# A helical minibinder against an IS3 family transposase

The target was an IS3 family transposase from the Terrabacteria group, possibly a single domain of the protein. Its site combined helices, strands and loops, with aromatic side chains amid polar and basic ones. All structures and outcomes here were computed, and binding was never measured.

Target: MKEMEIQWEIRKKWRYFGKKGSKVFPNLVNREFKERKENEVLVTDITYIPFQNRFYYLSVIQDLYNNEIVSWNLSDRNNMKLVLDTVEDLNKKRNVHGTILHSDQGFQYTSKKYNKRLNKYGIKGSHSRKGNCLDNACVESFFSHFKTEMLYQTDCKTEEELIQAIETFMYEYNYKRFQKRLNHPCSS

Starting binder: DEENFIRLITLTIKPLSLFAKGEATEKQAYMVLDDLFEQYREVVGGEEAEETIKIIREIFEKVIRALQ

Here is the predicted structure of the unmutated complex.
Amino acid sequence: MKEMEIQWEIRKKWRYFGKKGSKVFPNLVNREFKERKENEVLVTDITYIPFQNRFYYLSVIQDLYNNEIVSWNLSDRNNMKLVLDTVEDLNKKRNVHGTILHSDQGFQYTSKKYNKRLNKYGIKGSHSRKGNCLDNACVESFFSHFKTEMLYQTDCKTEEELIQAIETFMYEYNYKRFQKRLNHPCSS
Amino acid sequence: DEENFIRLITLTIKPLSLFAKGEATEKQAYMVLDDLFEQYREVVGGEEAEETIKIIREIFEKVIRALQ
Repeated sequence: MKEMEIQWEIRKKWRYFGKKGSKVFPNLVNREFKERKENEVLVTDITYIPFQNRFYYLSVIQDLYNNEIVSWNLSDRNNMKLVLDTVEDLNKKRNVHGTILHSDQGFQYTSKKYNKRLNKYGIKGSHSRKGNCLDNACVESFFSHFKTEMLYQTDCKTEEELIQAIETFMYEYNYKRFQKRLNHPCSS
Repeated sequence: DEENFIRLITLTIKPLSLFAKGEATEKQAYMVLDDLFEQYREVVGGEEAEETIKIIREIFEKVIRALQ
């Protein structure tokens, strides 16, 4: 059974439900297609890492100014703690008052607890619209690089080894992007 | 709540896609789904959440069986 056939069946069933109550949500990033500054617009997302017959979840926060991964966390649960810890780490590393933090409409990102934490730090929340992935493309590109360059190239036996490999990848990734901006501007 | 119901269905696509591609076992796909249900309970809560979860789980199971 091909992925396209599966997505077609799912979309057919969910198109029926999806048309009944769709509302337009605000997308603060659409108004930010102008030249950006550091810490102005950040994007957050989670990717799934298969490991030892289960999944780990990697939460990241990326600065759209230079595609730097500012904050990340790894967990064996995809829950509120994961996203809250990632934002807390961001707040420790950056002056985020007035920063826009953009995400998809995942339940963690739309919860009252998450929004209260963003307000506490002076962060402005922003959400993508359904089927509008334009502003998420950079983080999706990062996850693709992460999986092909780190996950598929390393044979981690323990969670500690996985964490260390991710730390190494994050350092090298951010360093390479800094070098690229000095020699040749990145347009992604 | 209709918006949250639609959101929940949309988010189930990923674990099903992973299963279909052979990147997740059936057990792993259900573990991802269970985390998603816990997230949903944080937002909706109560009997409404449990009724919705039951419906989505039944649909998810039908799709898993169809993919096998």

The first two helices of the 68-residue binder formed the starting interface. Each variant carried binder mutations and was compared with the template, the best design up to that point.

## Leu8Ile and Leu16Asn

With isoleucine in place of Leu8 and asparagine in place of Leu16, predicted binding was reduced. Leu8 had packed against target Phe107, while Leu16 grazed target Trp14. The variant had no reliable pose, so altered branching and lost hydrophobicity remained only possible causes.

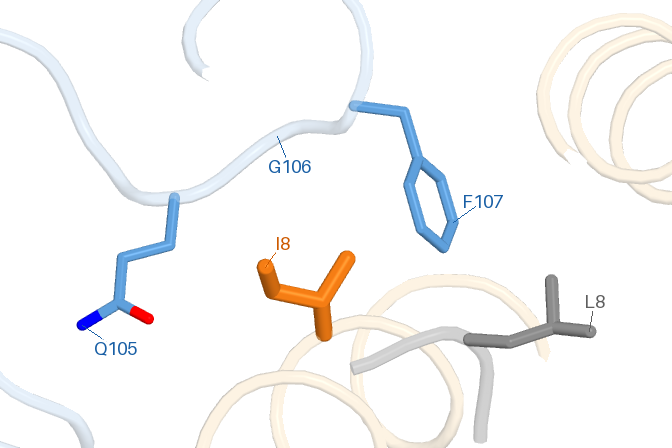
Leu8Ile near target Gln105, Gly106 and Phe107, with the old side chain gray, the new one orange and target residues blue. The close-ups each come from a single predicted structure, whose polar contacts are dashed; the text goes by what most predictions agree on, which may be fewer bonds.

## Asn4Leu and Val32Thr

Leucine in place of Asn4 and threonine in place of Val32 gave a predicted loss. Asn4 had touched target Phe107, and Val32 target Tyr48 and Phe55. No dependable pose emerged; a hydroxyl may have suited those two rings poorly.

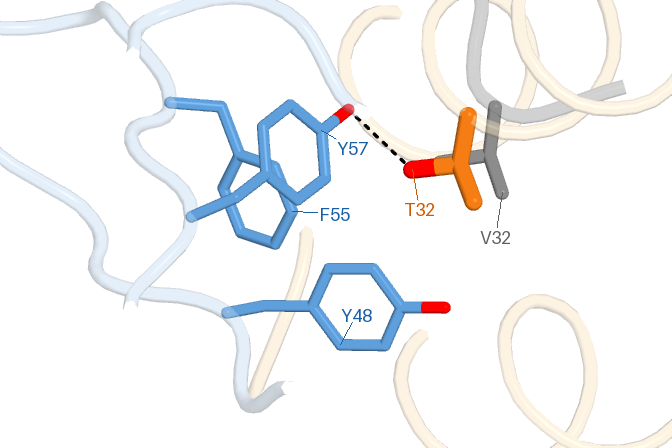
Val32Thr beside target Tyr48, Phe55 and Tyr57.

## Leu8Glu and Ala24Asp

Glutamate in place of Leu8, with aspartate in place of Ala24, was computed to be unfavorable. The original residues had rested on target Phe107 and Phe55, respectively. Carboxylates are costly to bury against aromatic rings, which might explain the uncertain placement of this variant.

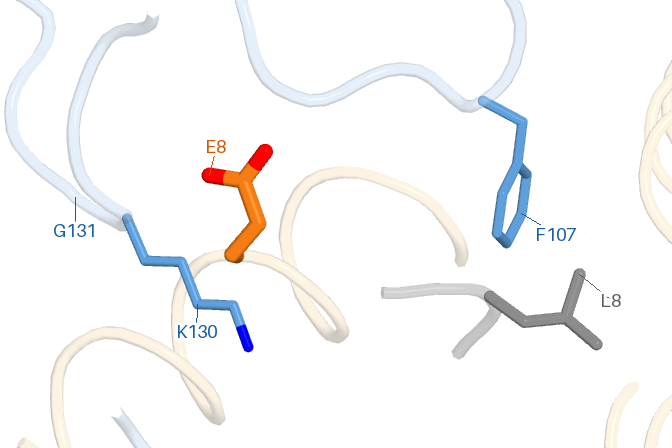
Leu8Glu near target Phe107, Lys130 and Gly131.

## Ile13Lys and Asp35Val

The predicted effect of lysine in place of Ile13 and valine in place of Asp35 was negative. Ile13 had packed against target Trp14. Asp35 had formed a salt bridge with target Arg77 and a hydrogen bond to the backbone of target Asn78, neither possible for a valine side chain. The new pose was unreliable.

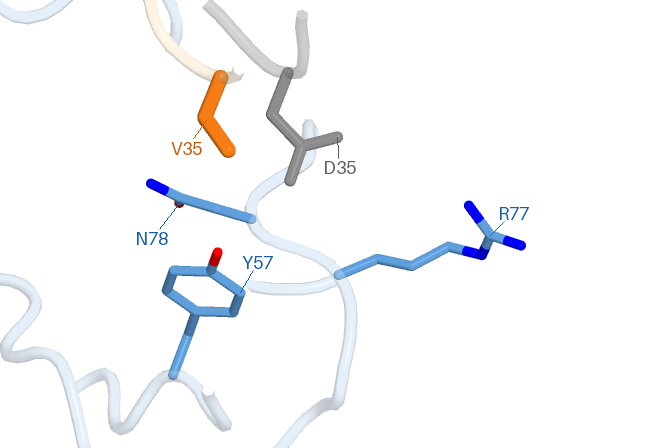
Asp35Val beside target Tyr57, Arg77 and Asn78.

## Val32Lys

Lysine in place of Val32 was predicted to be deleterious. The binder could no longer be placed with confidence, suggesting that a long, charged side chain fitted badly against target Tyr48 and Phe55.

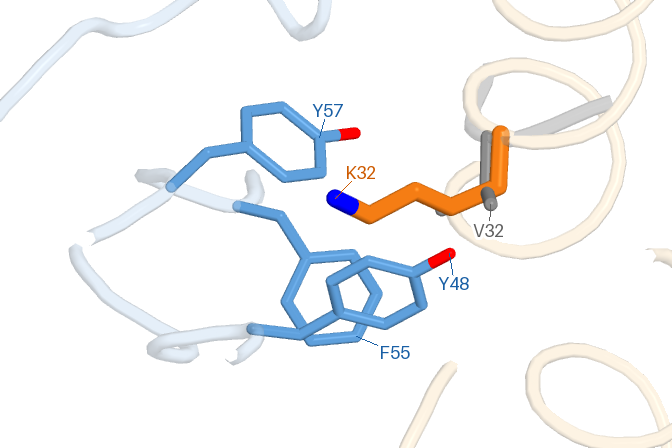
Val32Lys near target Tyr48, Phe55 and Tyr57.

## Gln28Glu and Val43Ala

Glutamate in place of Gln28 and alanine in place of Val43 reduced predicted binding. Gln28 had lain against target Asn53, Arg54 and Phe55, and Val43 against target Phe107 and Ser111. Without a credible pose, added charge and lost bulk were both plausible explanations.

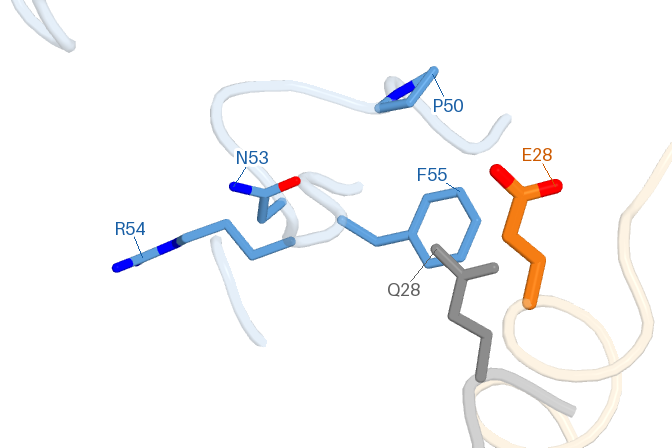
Gln28Glu beside target Pro50, Asn53, Arg54 and Phe55.

## Leu18Tyr and Val32Ala

Tyrosine in place of Leu18, with alanine in place of Val32, gave a large predicted gain. Tyr18 kept leucine's contacts with target Tyr48 and Phe55, reached target Pro50 and hydrogen-bonded to target Lys147. Ala32 touched only target Phe55, giving up Tyr48. Binder Pro15 now met target Tyr48, while binder Leu36 left target Phe107.

A larger ring and a smaller partner may have shared this aromatic surface better, although neither mutation was tested alone. The variant became the template.

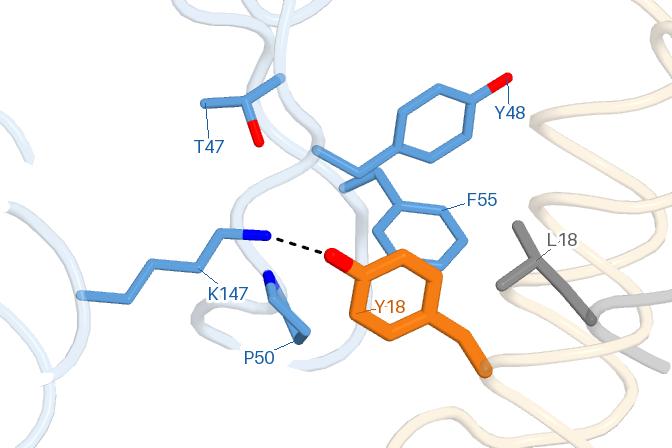
Leu18Tyr among target Tyr48, Pro50, Phe55 and Lys147.

## Phe5Asn and Ala66Glu

With asparagine in place of Phe5 and glutamate in place of Ala66, the predicted effect was negative. Phe5 had packed against target Trp14 and Phe17, whereas Asn5 only brushed target Met1 in a shifted pose. Glu66 formed a salt bridge with target Arg11 where alanine had lacked a partner, but apparently this did not offset the lost aromatic packing.

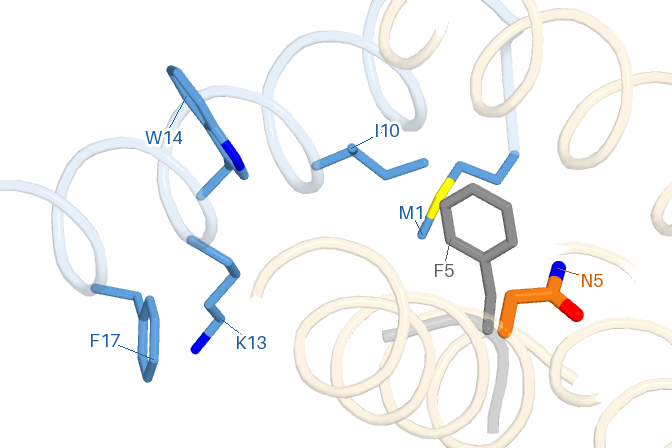
Phe5Asn near target Met1, Trp14 and Phe17.

## Val43Met and Leu67Arg

Methionine in place of Val43 and arginine in place of Leu67 were together computed to be unfavorable. Met43 preserved the contact with target Phe107, but Arg67 lost leucine's contact with target Met1. Binder Ile59 gained one with target Ile10. These modest changes did not clearly explain the result.

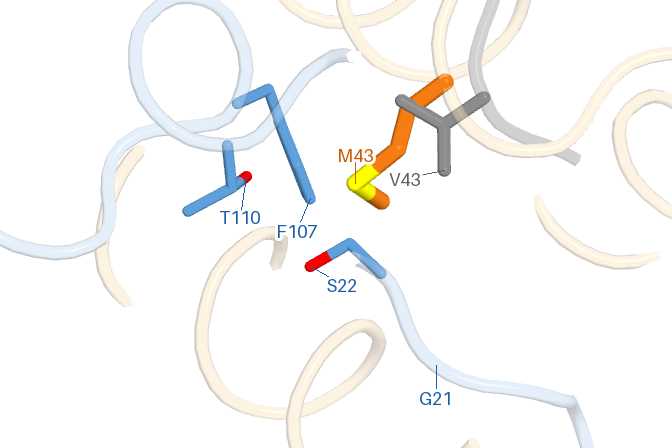
Val43Met near target Ser22, Phe107 and Thr110.

## Ala32Lys and Ile59Tyr

Lysine in place of Ala32 and tyrosine in place of Ile59 produced a large predicted loss. Ala32 had sat against target Phe55, while Ile59 scarcely reached target Lys13. No reliable pose remained. The earlier single mutation made Lys32 the likelier cause, without clearing Tyr59.

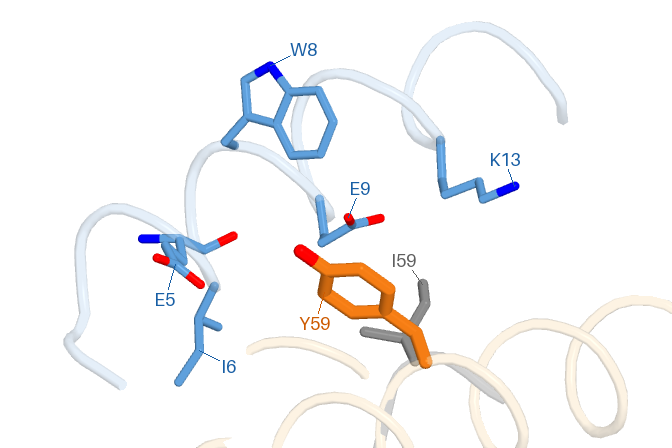
Ile59Tyr near target Ile6, Glu9 and Lys13.

## Gln39Asn

With asparagine in place of Gln39, predicted binding was improved. The shorter amide kept the hydrogen bond to the backbone of target Asn78 and the packing on target Gln108, but lost the hydrogen bond to Gln108 and the contact with target Phe107. Binder Glu42 newly touched target Met80. Shortening may have let the second helix settle more comfortably, and Asn39 was carried forward.

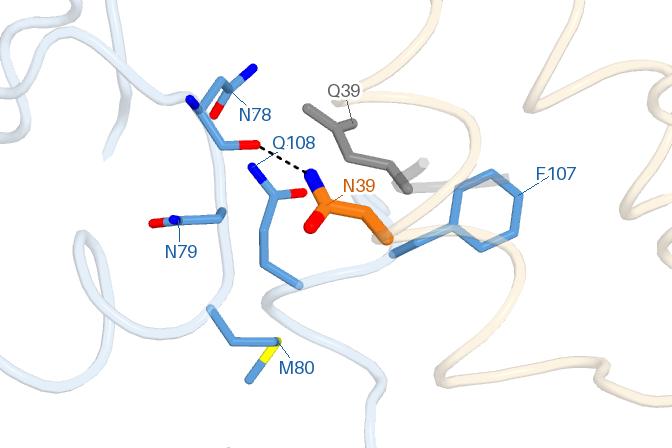
Gln39Asn beside target Asn78, Met80, Phe107 and Gln108.

## Arg7Ser and Tyr40Gln

Serine in place of Arg7, with glutamine in place of Tyr40, was predicted to be strongly deleterious. Both original residues had packed against target Phe107, and Arg7 had hydrogen-bonded to target Thr110 and the backbone of target Gln105. Serine lacks that reach and glutamine lacks a ring, so either might account for the unresolved pose.

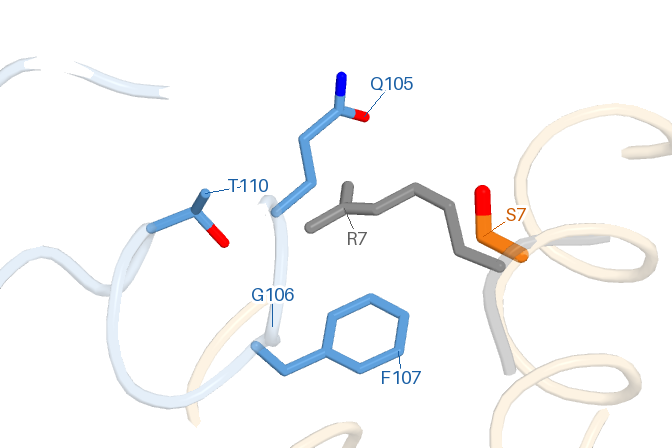
Arg7Ser near target Gln105, Phe107 and Thr110.

## Leu8Val and Asn39Gln

Valine in place of Leu8 and glutamine in place of Asn39 sharply reduced predicted binding. Leu8 had contacted target Phe107, and Asn39 target Asn78 and Gln108. Earlier templates had docked with Gln39, so the lack of a trustworthy pose pointed toward valine, which is shorter than leucine and less suited to helices.

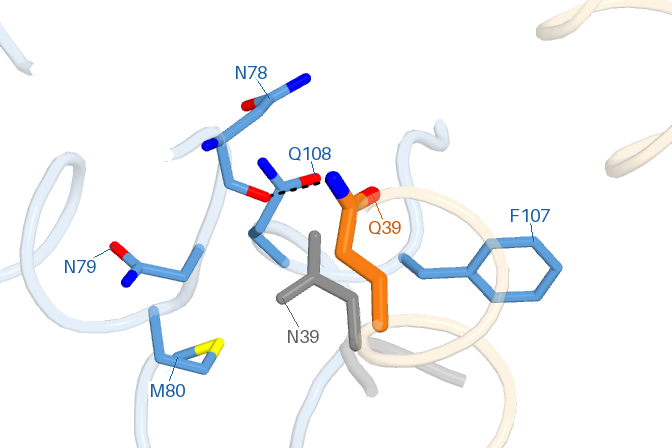
Asn39Gln beside target Asn78, Phe107 and Gln108.

## Leu67Lys

Lysine in place of Leu67 left predicted binding essentially unchanged. Neither side chain made a lasting target contact at this stage, which probably explained the tolerance, although binder Gln28 slipped off target Phe55. The template kept leucine.

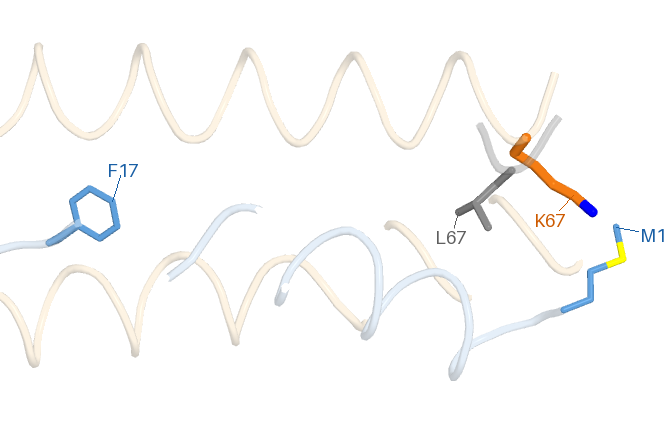
Leu67Lys near target Met1 and Phe17.

## Gln28Met and Met31Arg

The predicted effect of methionine in place of Gln28 and arginine in place of Met31 was strongly positive. Met28 gave up glutamine's hydrogen bonds to the backbone of target Asn53 and Arg54, but still packed against those residues and Phe55, and added target Pro50. Arg31 approached the like charge of target Arg54, where Met31 had made no persistent contact. The pose shifted, bringing binder Ile13 onto target Ile10.

Broader nonpolar packing may have outweighed the repulsion, but the two contributions were not separated. Both mutations entered the template.

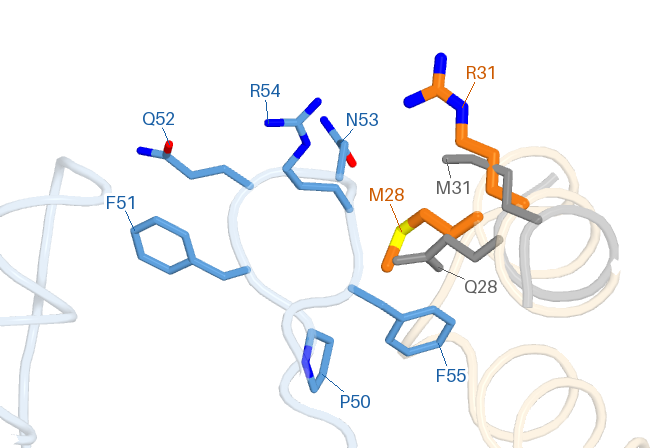
Gln28Met and Met31Arg beside target Pro50, Asn53, Arg54 and Phe55.

## Ser17Ala

Alanine in place of Ser17 was predicted to be neutral. Serine had only skimmed target Glu3 and Ile6, and alanine found no regular partner, suggesting a peripheral position. The pose moved and binder Ile13 left target Ile10. The mutation was not retained.

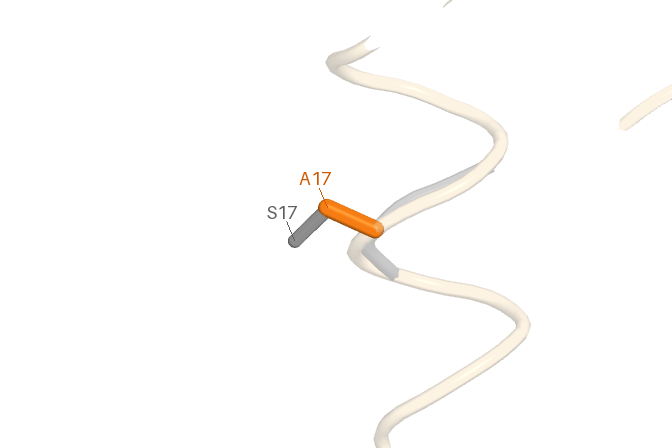
Ser17Ala, with the old binder superimposed on the new pose and no target residue near enough to draw.

## Glu2Asp and Glu3Trp

Aspartate in place of Glu2 and tryptophan in place of Glu3 brought no appreciable predicted change. Glu2 had touched target Lys20, and Glu3 had hydrogen-bonded to the backbone of target Lys23. In the shifted pose, Asp2 made no steady contact and Trp3 merely grazed target Gln105. These terminal contacts seemed dispensable, and the template stood.

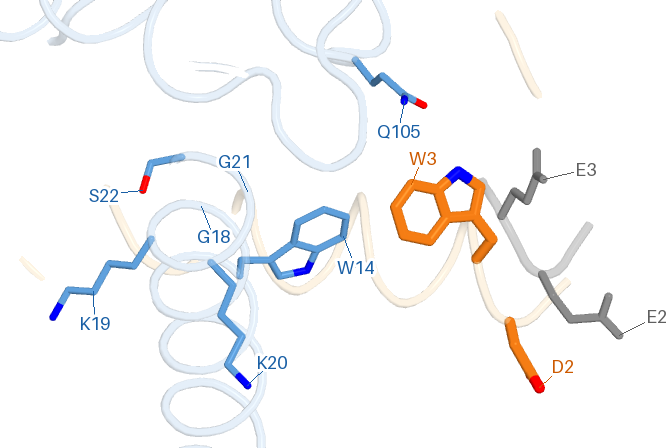
Glu2Asp and Glu3Trp near target Lys20, Gly21, Ser22 and Gln105.

## The resulting design

The best design carried Tyr18, Met28, Arg31, Ala32 and Asn39. Its interface was modelled with confidence, and its predicted binding was greatly improved over the start.

Final binder: DEENFIRLITLTIKPLSYFAKGEATEKMAYRALDDLFENYREVVGGEEAEETIKIIREIFEKVIRALQ

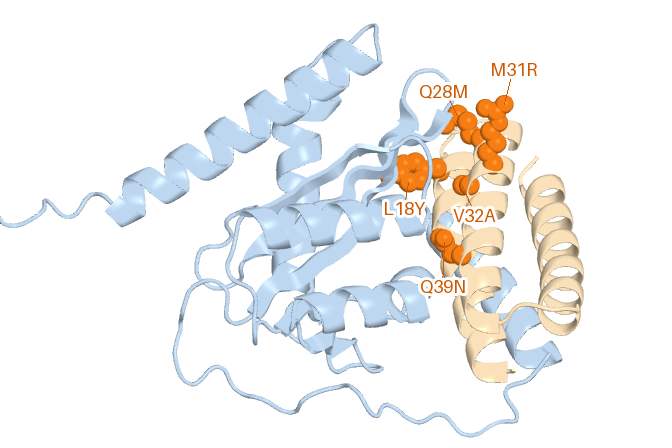
The final complex, with the target pale blue, the binder pale orange and side chains differing from the start as orange spheres.

## What the predictions favored

Around target Tyr48, Pro50 and Phe55, the predictions favored a binder with a hydroxyl-bearing ring at 18, a flexible nonpolar chain at 28 and a small residue at 32. At target Phe107, they favored keeping binder Leu8, Tyr40 and Val43, with the long Arg7 supplying hydrogen bonds. Target Arg77 and Asn78 were matched by an acid at binder position 35 and a short amide at 39, and target Phe17 by an aromatic ring at binder position 5.

The mutations to avoid included lysine at 32, replacements of Leu8, and charged or small polar residues where the binder packed against aromatic rings. Binder positions 2, 3 and 17 appeared more permissive. Since most mutations came in pairs, the evidence for individual residues was firmest for choosing Asn39 and avoiding Lys32.